A histidine sits among leucines, prolines and aromatic residues in one helical stretch of the target, a DUF7768 domain-containing protein from Eubacteriales. The binder is a 67-residue minibinder. All structures and changes in binding described here are computed, with none measured.

Target sequence: MDEHNSEGCPEHIATLSLDCAAQKEIRRRSLVYICSPFAGDTKHNIIRVLGYCRFAVSKGFIPLAPHLHYPQFMDDSDQKERELGLYFALVLLSKCDQLWVFGHRVSDGMAQEISKAKKQGIPIRHFTEKCEEVQVT

Starting binder: MKFLYSDNPEINAFFIGMFQILPVDPKDVRKKVKKYGAKEVVKEFVKMLKELDLIDKFPELEEFVKS

A model of the two together, with the target as the first chain:
């Protein structure tokens, strides 16, 4: 029997392994929920959200943008799956340390996320689309 | 839903979050859940999250693994 530190791990689950440098980059970072428009011009909004995620990474945060990933594995034409997607997003928001709101327009979906953050005492920060922090009066 | 990983909704939300937090391939994770079951895959994520000092954000995982 060799070392136990790699014992019993199925080879396929080991492909979840992280580069040691990547693990150290993620370790202890705060989670931030990326709140920005998604519905409507979805392709344009996806590009913007990716930019906001890069901005959050540059500030030392782990960005969460659940709406980026739902079309990859959910059927948006199904009402139950859309409702599950919203539920999953709000569950993930509840695990974040901050909510970051981007842009000057607040959609109905964004308003729901902002309302949940306020109810849970999650700090809310506002940014322009150019990732410049602004003060909300 | 054909891509759900568990009949526990919080575990499904967990998997969606992990695809954004960790550099893991969602398609590969989905294959492993089908082959080994959600509990075994979640056990490996628990180990990684403990090493990353992030496990406190996901208290539901230990209950799921033990159920």
């Amino acid at each position: 029997m060799d070392e136990h530190n790699s014992e019993g791990c199925p080879e396929h689950i080991a492909t979840l392994s992280l580069d040691c440098a990547a693990q150290k980059e993620i370790r202890r970072r705060s989670l931030v929920y990326i709140c920005s428009p998604f519905a409507g011009d979805t392709k344009h909004n996806i590009i913007r959200v990716l930019g906001y995620c890069r901005f959050a990474v540059s500030k030392g945060f782990i960005p969460l943008a659940p709406h980026l990933h739902y079309p990859q594995f959910m059927d948006d034409s199904d009402q139950k799956e859309r409702e599950l997607g919203l539920y999953f997003a709000l569950v993930l928001l509840s695990k974040c340390d901050q909510l970051w709101v981007f842009g000057h327009r607040v959609s109905d979906g964004m308003a729901q996320e902002i309302s949940k953050a306020k109810k849970q005492g999650i700090p809310i920060r506002h940014f322009t689309e150019k990732c410049e922090e602004v003060q909300v009066t | 839903m054909k891509f759900l990983y568990s009949d526990n909704p919080e575990i499904n939300a967990f998997f969606i979050g992990m695809f954004q937090i960790l550099p893991v391939d969602p398609k590969d994770v989905r294959k492993k859940v089908k082959k080994y079951g959600a509990k075994e895959v979640v056990k490996e994520f628990v180990k990684m999250l403990k090493e990353l000092d992030l496990i406190d954000k996901f208290p539901e995982l230990e209950e799921f693994v033990k159920s």

Each trial mutates the best design so far, called the parent. Residues belong to the binder unless marked as the target's. The starting design has no reliably modelled position on the target.

## Trial 1

The combination K32L, E40Q and L52F appears detrimental to predicted binding. It removes charges from helices 2 and 3 and places an aromatic ring at the end of helix 3. Neither design docks convincingly, so contacts cannot explain the decline.

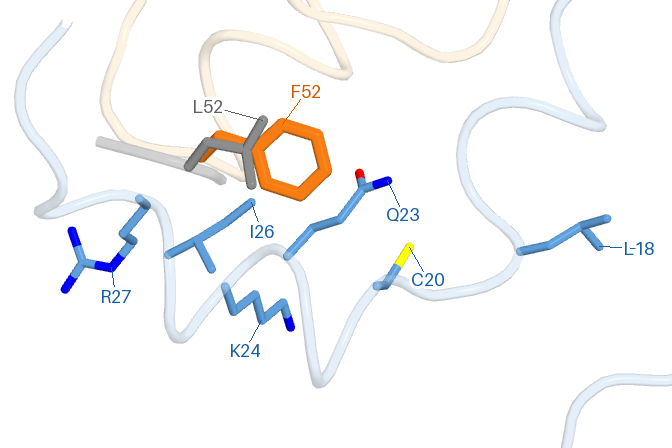
L52F is shown with target L18, Q23, I26 and R27, with the old side chain gray, the new one orange and target residues blue. Throughout, dashed lines are the polar contacts of just the one model drawn; some don't hold up in repeat predictions, and the text doesn't count them.

## Trial 2

The binder bearing M1F, Q20I and V24I is predicted to engage the target less tightly than the parent does. The N-terminus becomes aromatic, helix 1 loses a polar amide, and the following loop gains a methyl group. The added hydrophobicity yields no dependable binding mode.

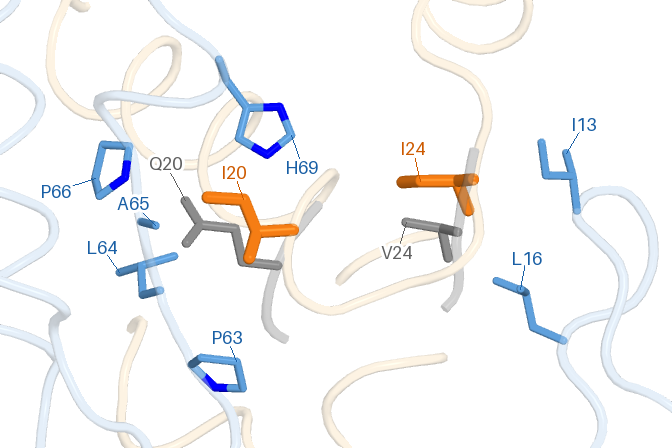
Q20I and V24I are shown with target I13, L16, L64, A65 and H69.

## Trial 3

The M1Y, E40M and V41F variant is scored against the parent, and its predicted binding is worse. Rings enter the N-terminus and helix 3, and an acidic side chain becomes nonpolar. The placement remains uncertain, leaving the cause unknown.

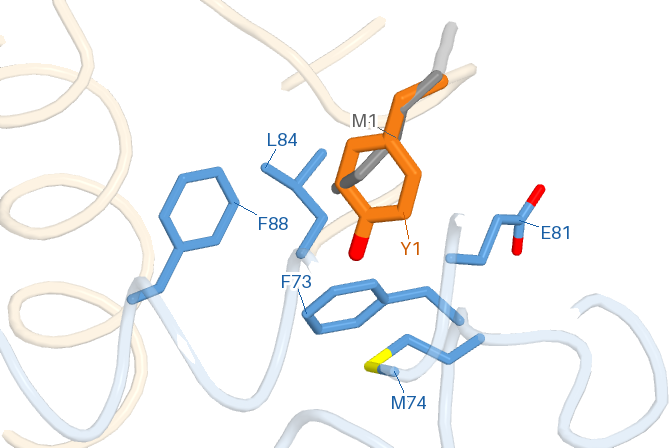
M1Y is shown with target F73, M74, E81, L84 and F88.

## Trial 4

For K32M, D53W and F58K, the bottom line is poorer predicted binding. Helix 2 loses a positive charge, while the loop after helix 3 trades an acid for a ring and a ring for a base. There is no trustworthy interface to interpret.

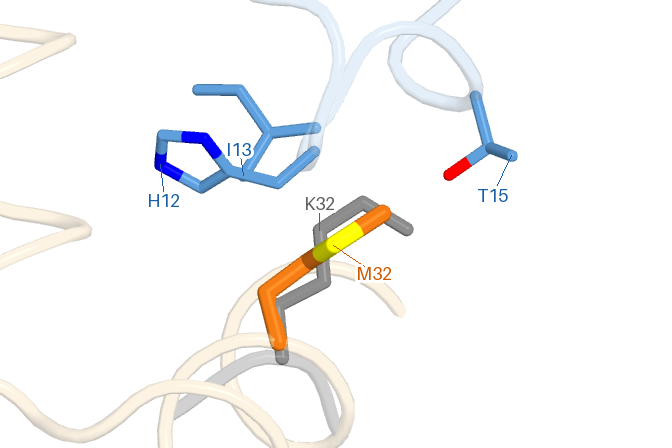
K32M is shown with target H12, I13 and T15, with the old binder laid onto the new pose.

## Trial 5

Together, V24L, F45L and F58Y appear unfavorable for binding in the model. These conservative changes lengthen one loop side chain, remove a ring from helix 3 and add a hydroxyl to another loop. The complex stays ill defined, and the starting design remains the parent.

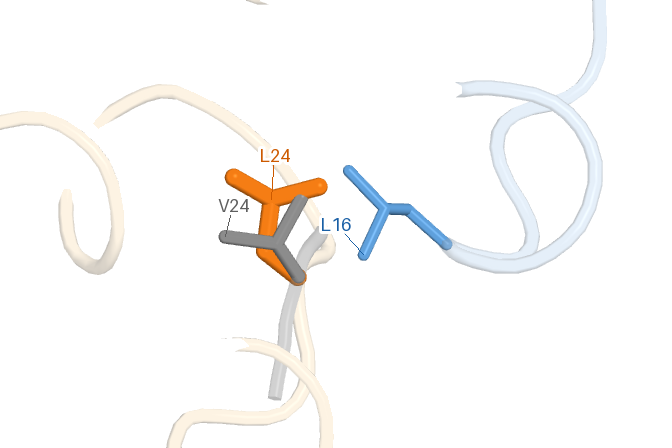
V24L is shown with target L16.

## Trial 6

The binder bearing E10V, L22F and L52V is predicted to engage the target far more tightly than the parent does. A defined interface emerges. V10, in helix 1, grazes target Y87 and V91, and the loop residue F22 rests against target L18 and I26. At the end of helix 3, V52 meets target Q23, I26 and R27 and forms a backbone-to-backbone hydrogen bond with target R28.

Removing a charge beside a hydrophobic patch may help, as may a compact valine that lets the backbones approach. No mutation is isolated, so the credit is shared. All three carry forward in the new parent.

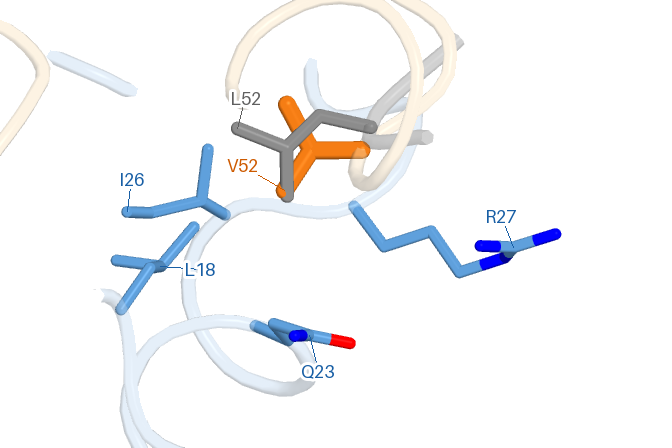
L52V is shown with target L18, Q23, I26 and R27.

## Trial 7

The M1Q, P9Y and F22A variant is judged far worse than the parent in predicted binding, and its placement becomes unreliable. In the parent, M1 contacts target M74, P9 in helix 1 lies against target Y87, and F22 covers target L18 and I26. A polar glutamine, a bulky tyrosine and a small alanine could each disturb this nonpolar packing.

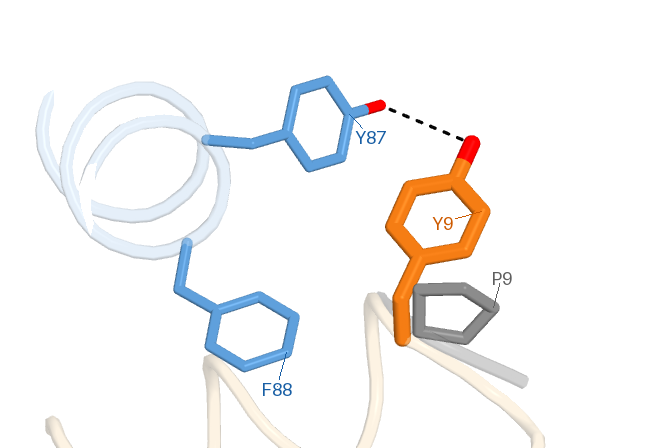
P9Y is shown with target Y87 and F88.

## Trial 8

With V41W, D53W and F58E, the net result is much poorer predicted binding, without a settled docking position. V41 in helix 3 only brushes target L16 in the parent, whereas D53 forms salt bridges with target R27 and R28, and F58 contacts target L31 and K95. Tryptophan cannot pair with the arginines, and glutamate lacks the ring's nonpolar surface. Either loss could matter, as could the bulk at position 41.

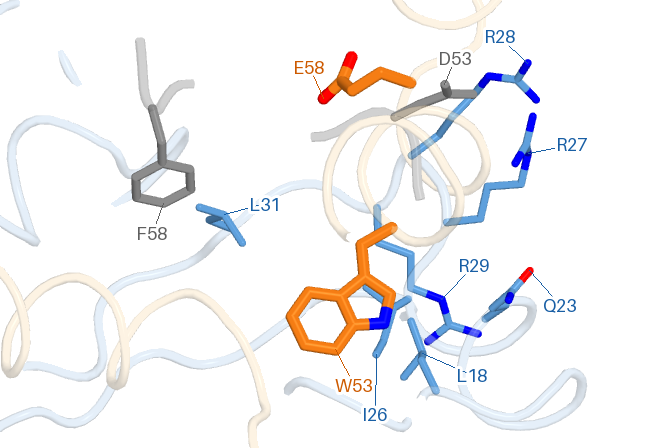
D53W and F58E are shown with target R27, R28, R29 and L31, with the variant laid onto the earlier design's pose.

## Trial 9

The set G17D, E44D and L54F appears strongly detrimental to predicted binding, and the binding mode is no longer defined. G17 in helix 1 lies just within reach of target L92, so aspartate may force a charge into a tight, nonpolar space. The other mutations shorten E44, which meets target T15 and L16 from helix 3, and enlarge L54, which leans on target R28.

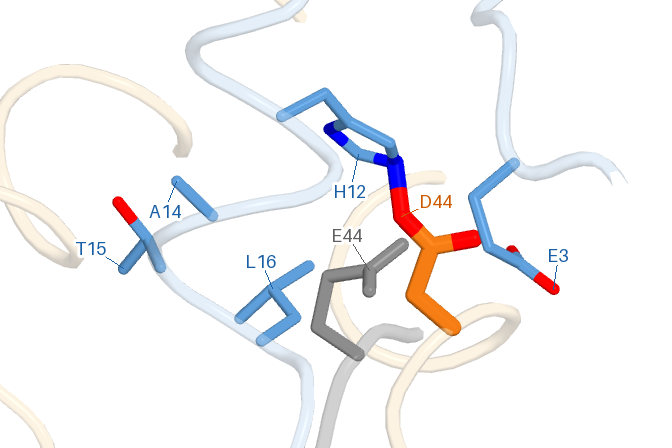
E44D is shown with target H12, A14, T15 and L16.

## Trial 10

The binder bearing K2S, A13T and F45L is expected to engage the target far less tightly than the parent does. S2 loses the lysine's light contact with target Q72 and F73, and L45 loses the ring's contact with target L16. In helix 1, T13 keeps the alanine's partners, target F88 and V91, and adds target L92, but brings a hydroxyl into a hydrophobic patch.

Elsewhere, P9 leaves target Y87, and K32 and Y36 leave target A14. New contacts from E44 to target I13 and from E51 to target Q23 evidently do not compensate.

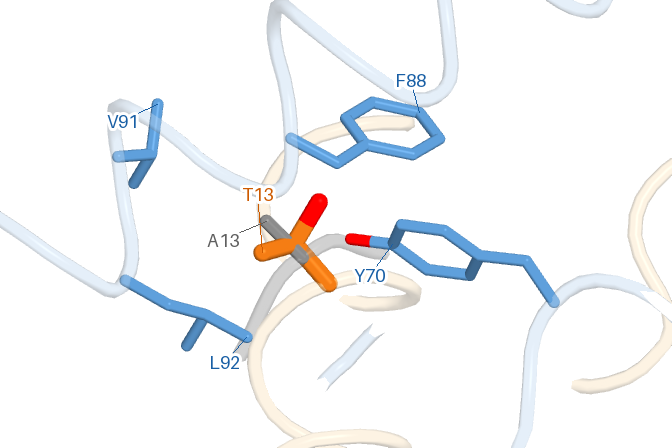
A13T is shown with target Y70, F88, V91 and L92.

## Trial 11

Scored against the parent, the K2P, F22Y and V52T variant has far worse predicted binding. P2 makes no persistent contact, while Y22 retains target L18 and I26. T52 resembles valine in shape, yet keeps only target R27, losing target Q23 and I26 and the backbone bond to target R28. This suggests that polarity suits the position poorly.

F3 gains contacts with target E81, L84 and F88, but F14 separates from target V91 and K95, and K32 from target A14.

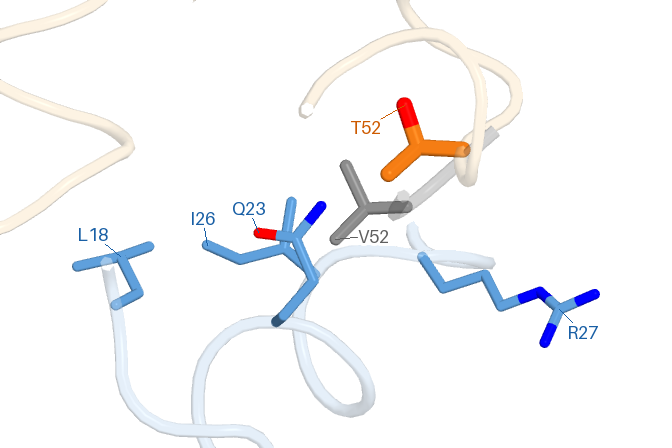
V52T is shown with target L18, Q23, I26 and R27.

## Trial 12

The bottom line on I21L, E44L and M48I is much poorer predicted binding, with no credible docking. In the parent, I21 in helix 1 fits against target L31 and I62. In helix 3, E44 meets target T15 and L16, and M48 spans target L16 and L18. All three replacements are hydrophobic, which suggests that shape matters here, or that the charge of E44 does.

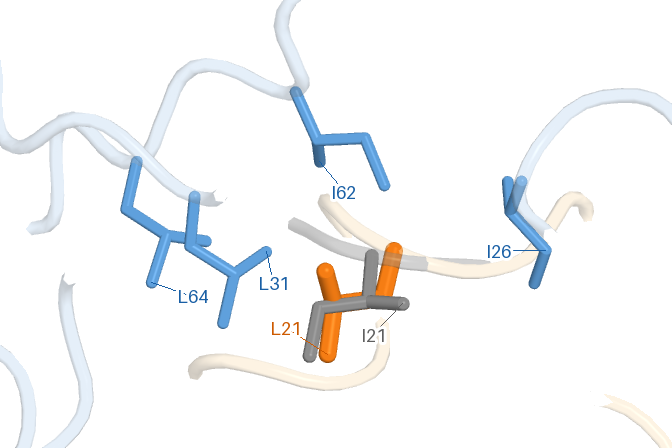
I21L is shown with target I26, L31, I62 and L64.

## Trial 13

Together, Y5F, V52E and K57D appear highly detrimental in the prediction, and the binder loses its defined position. Y5 has no lasting target contact in the parent. K57, in the loop after helix 3, touches target L31, hydrogen-bonds through its backbone to target K95 and forms a salt bridge with target D97. Aspartate would turn that attraction into repulsion, while E52 puts a charge where valine met target I26.

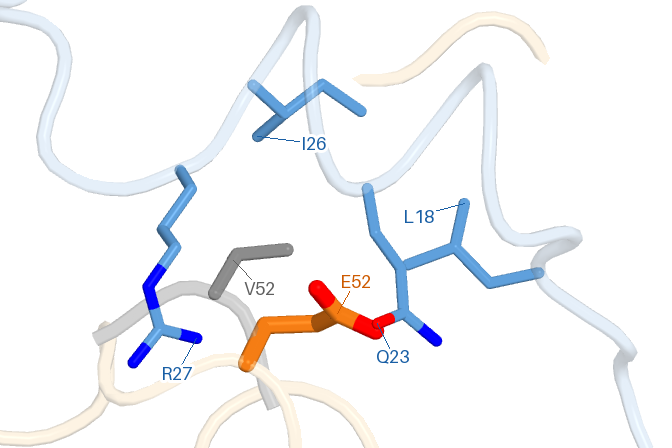
V52E is shown with target L18, Q23, I26 and R27, with the variant laid onto the earlier design's pose.

## Trial 14

The binder bearing F19N, K32Y and E51H is modelled to engage the target far less tightly than the parent does. N19 in helix 1 stays against target H69 and adds a hydrogen bond to it. H51 keeps the backbone bond to target R27 and gains target Q23. Y32 moves to target H12 and I13, giving up the lysine's contacts with target A14 and L16 and its hydrogen bond to the target T15 backbone.

A13 gains target L92 and Y36 gains target P10, but F14 loses target V91 and K95, and I16 loses target L92. The lost packing may outweigh the gains.

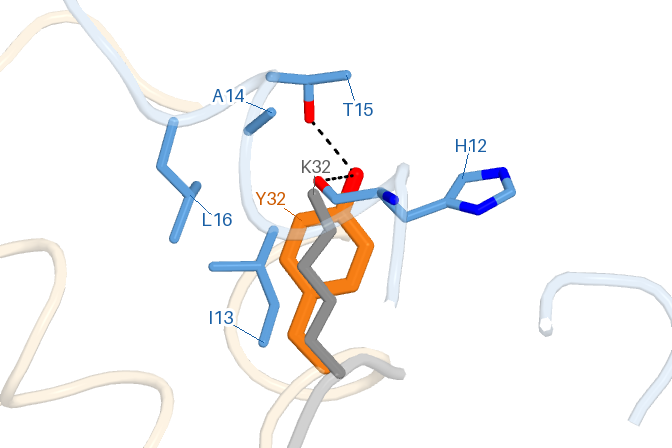
K32Y is shown with target H12, I13, A14, T15 and L16.

## Trial 15

The A13I, Y36N and K57G variant scores far below the parent in predicted binding and cannot be placed reliably. Isoleucine may crowd the space that A13 fills against target F88 and V91, consistent with the earlier threonine variant. Asparagine removes the helix 2 ring that covers target I13 and A14, and glycine cannot form the salt bridge to target D97. Their separate effects are unresolved.

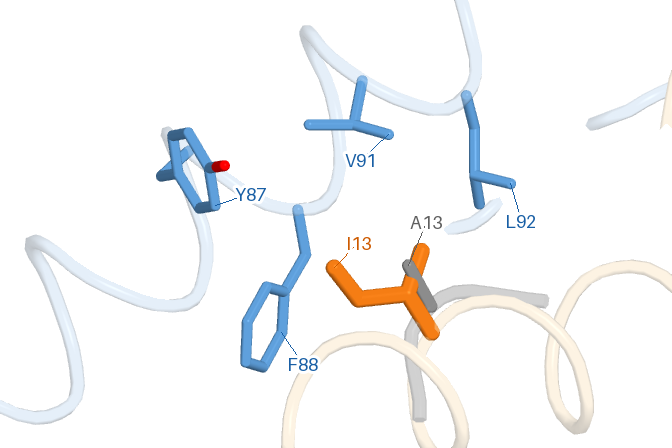
A13I is shown with target Y87, F88, V91 and L92.

## Trial 16

For I16F, Q20F and V52E, the overall result is much poorer predicted binding, with the binder shifted on the target. In helix 1, F16 keeps target Y70, F73 and F88 but loses target P66 and L92. F20 still touches target A65 and H69, but loses target L64 and the glutamine's hydrogen bonds to target H69 and the target A65 backbone.

E52 forms a salt bridge with target R27 in place of the valine's packing and backbone bond. M1 gains target E81, but I21 leaves target I62, and F22 leaves target L18 and I26. The two larger rings may prevent helix 1 from seating as before.

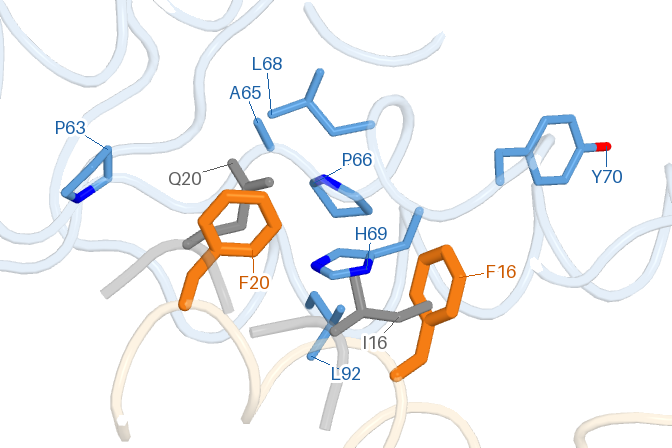
Q20F and I16F are shown with target A65, P66, H69, Y70 and L92.

## Trial 17

The combination V10L, V24L and E51A appears beneficial to predicted binding. L10 sits firmly against target V91, where valine only grazed target Y87 and V91. L24 reaches target L16, with which valine had no steady contact. A51, in helix 3, lightly touches target Q23 and R27 and no longer makes the backbone bond to target R27. K2 also settles against target F73.

The leucines plausibly fill gaps at hydrophobic patches, although no single mutation can be credited. V24L was part of an unfavorable set in trial 5, so its value may depend on context. This variant becomes the parent.

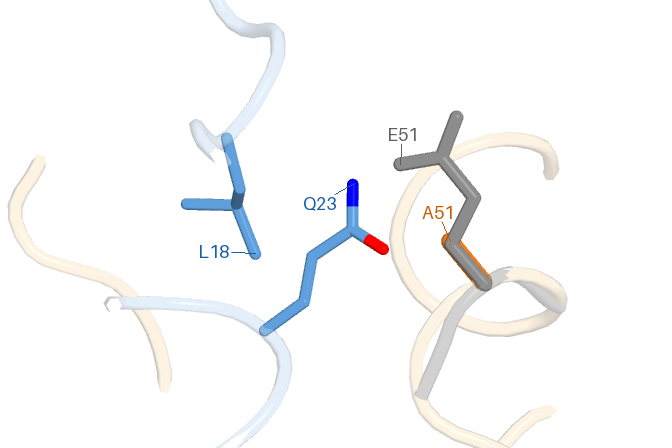
E51A is shown with target L18 and Q23.

## Trial 18

The binder bearing P9T, P26N and F45L is predicted to engage the target about as tightly as the parent does. T9 preserves the contact with target Y87, and N26 in helix 2 turns a glancing contact with target Q72 into a hydrogen bond. L45 touches target L16 more lightly than phenylalanine, and Q20 loses its hydrogen bond to target H69.

Gains and losses may cancel, and F45L alone seems unlikely to explain the large decline in trial 10. The parent is retained.

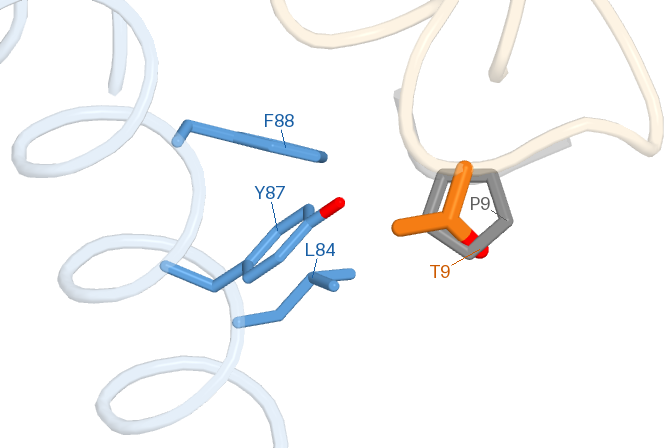
P9T is shown with target L84, Y87 and F88.

## The final design

The best design is the trial 17 variant, which differs from the start by E10L, L22F, V24L, E51A and L52V. Its interface is confidently modelled, and its predicted binding is far better than that of the start.

Final binder: MKFLYSDNPLINAFFIGMFQIFPLDPKDVRKKVKKYGAKEVVKEFVKMLKAVDLIDKFPELEEFVKS

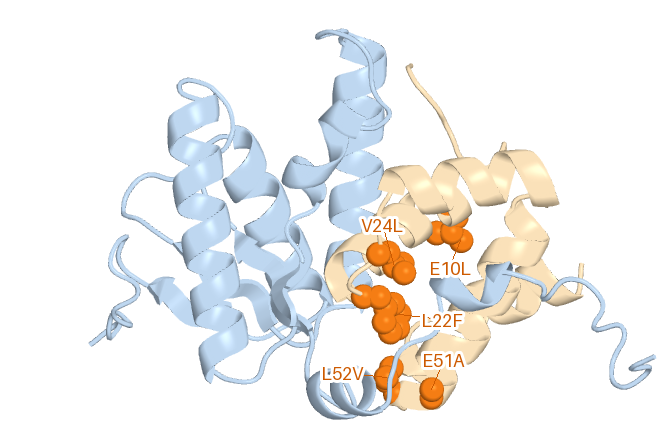
The final complex is shown with the target pale blue, the binder pale orange and the side chains that differ from the start as orange spheres.

## What the target wants

Because mutations came in groups, the preference at each position is an inference. The predictions favor a closely fitted, largely hydrophobic helix 1, with leucine at 10, a small alanine at 13, phenylalanine at 14 and isoleucine at 16 against the patch formed by target F88, V91 and L92. Q20 supplies hydrogen bonds to target A65 and H69, and I21 meets target I62. A second patch, formed by target L16, L18 and I26, suits nonpolar side chains such as F22, L24, F45 and M48.

At position 52, the models favor a compact, nonpolar valine, whose backbone bonds to target R28. The charged border suits complementary partners: D53 for target R27 and R28, K57 for target D97, and E60 for target K95.

The predictions argue against added bulk at 13, 16, 17 and 20, against polar or charged residues at 52, and against removing the ring at 22 or the charges at 53 and 57. A new hydrogen bond or salt bridge is not expected to repay the loss of well-fitted packing.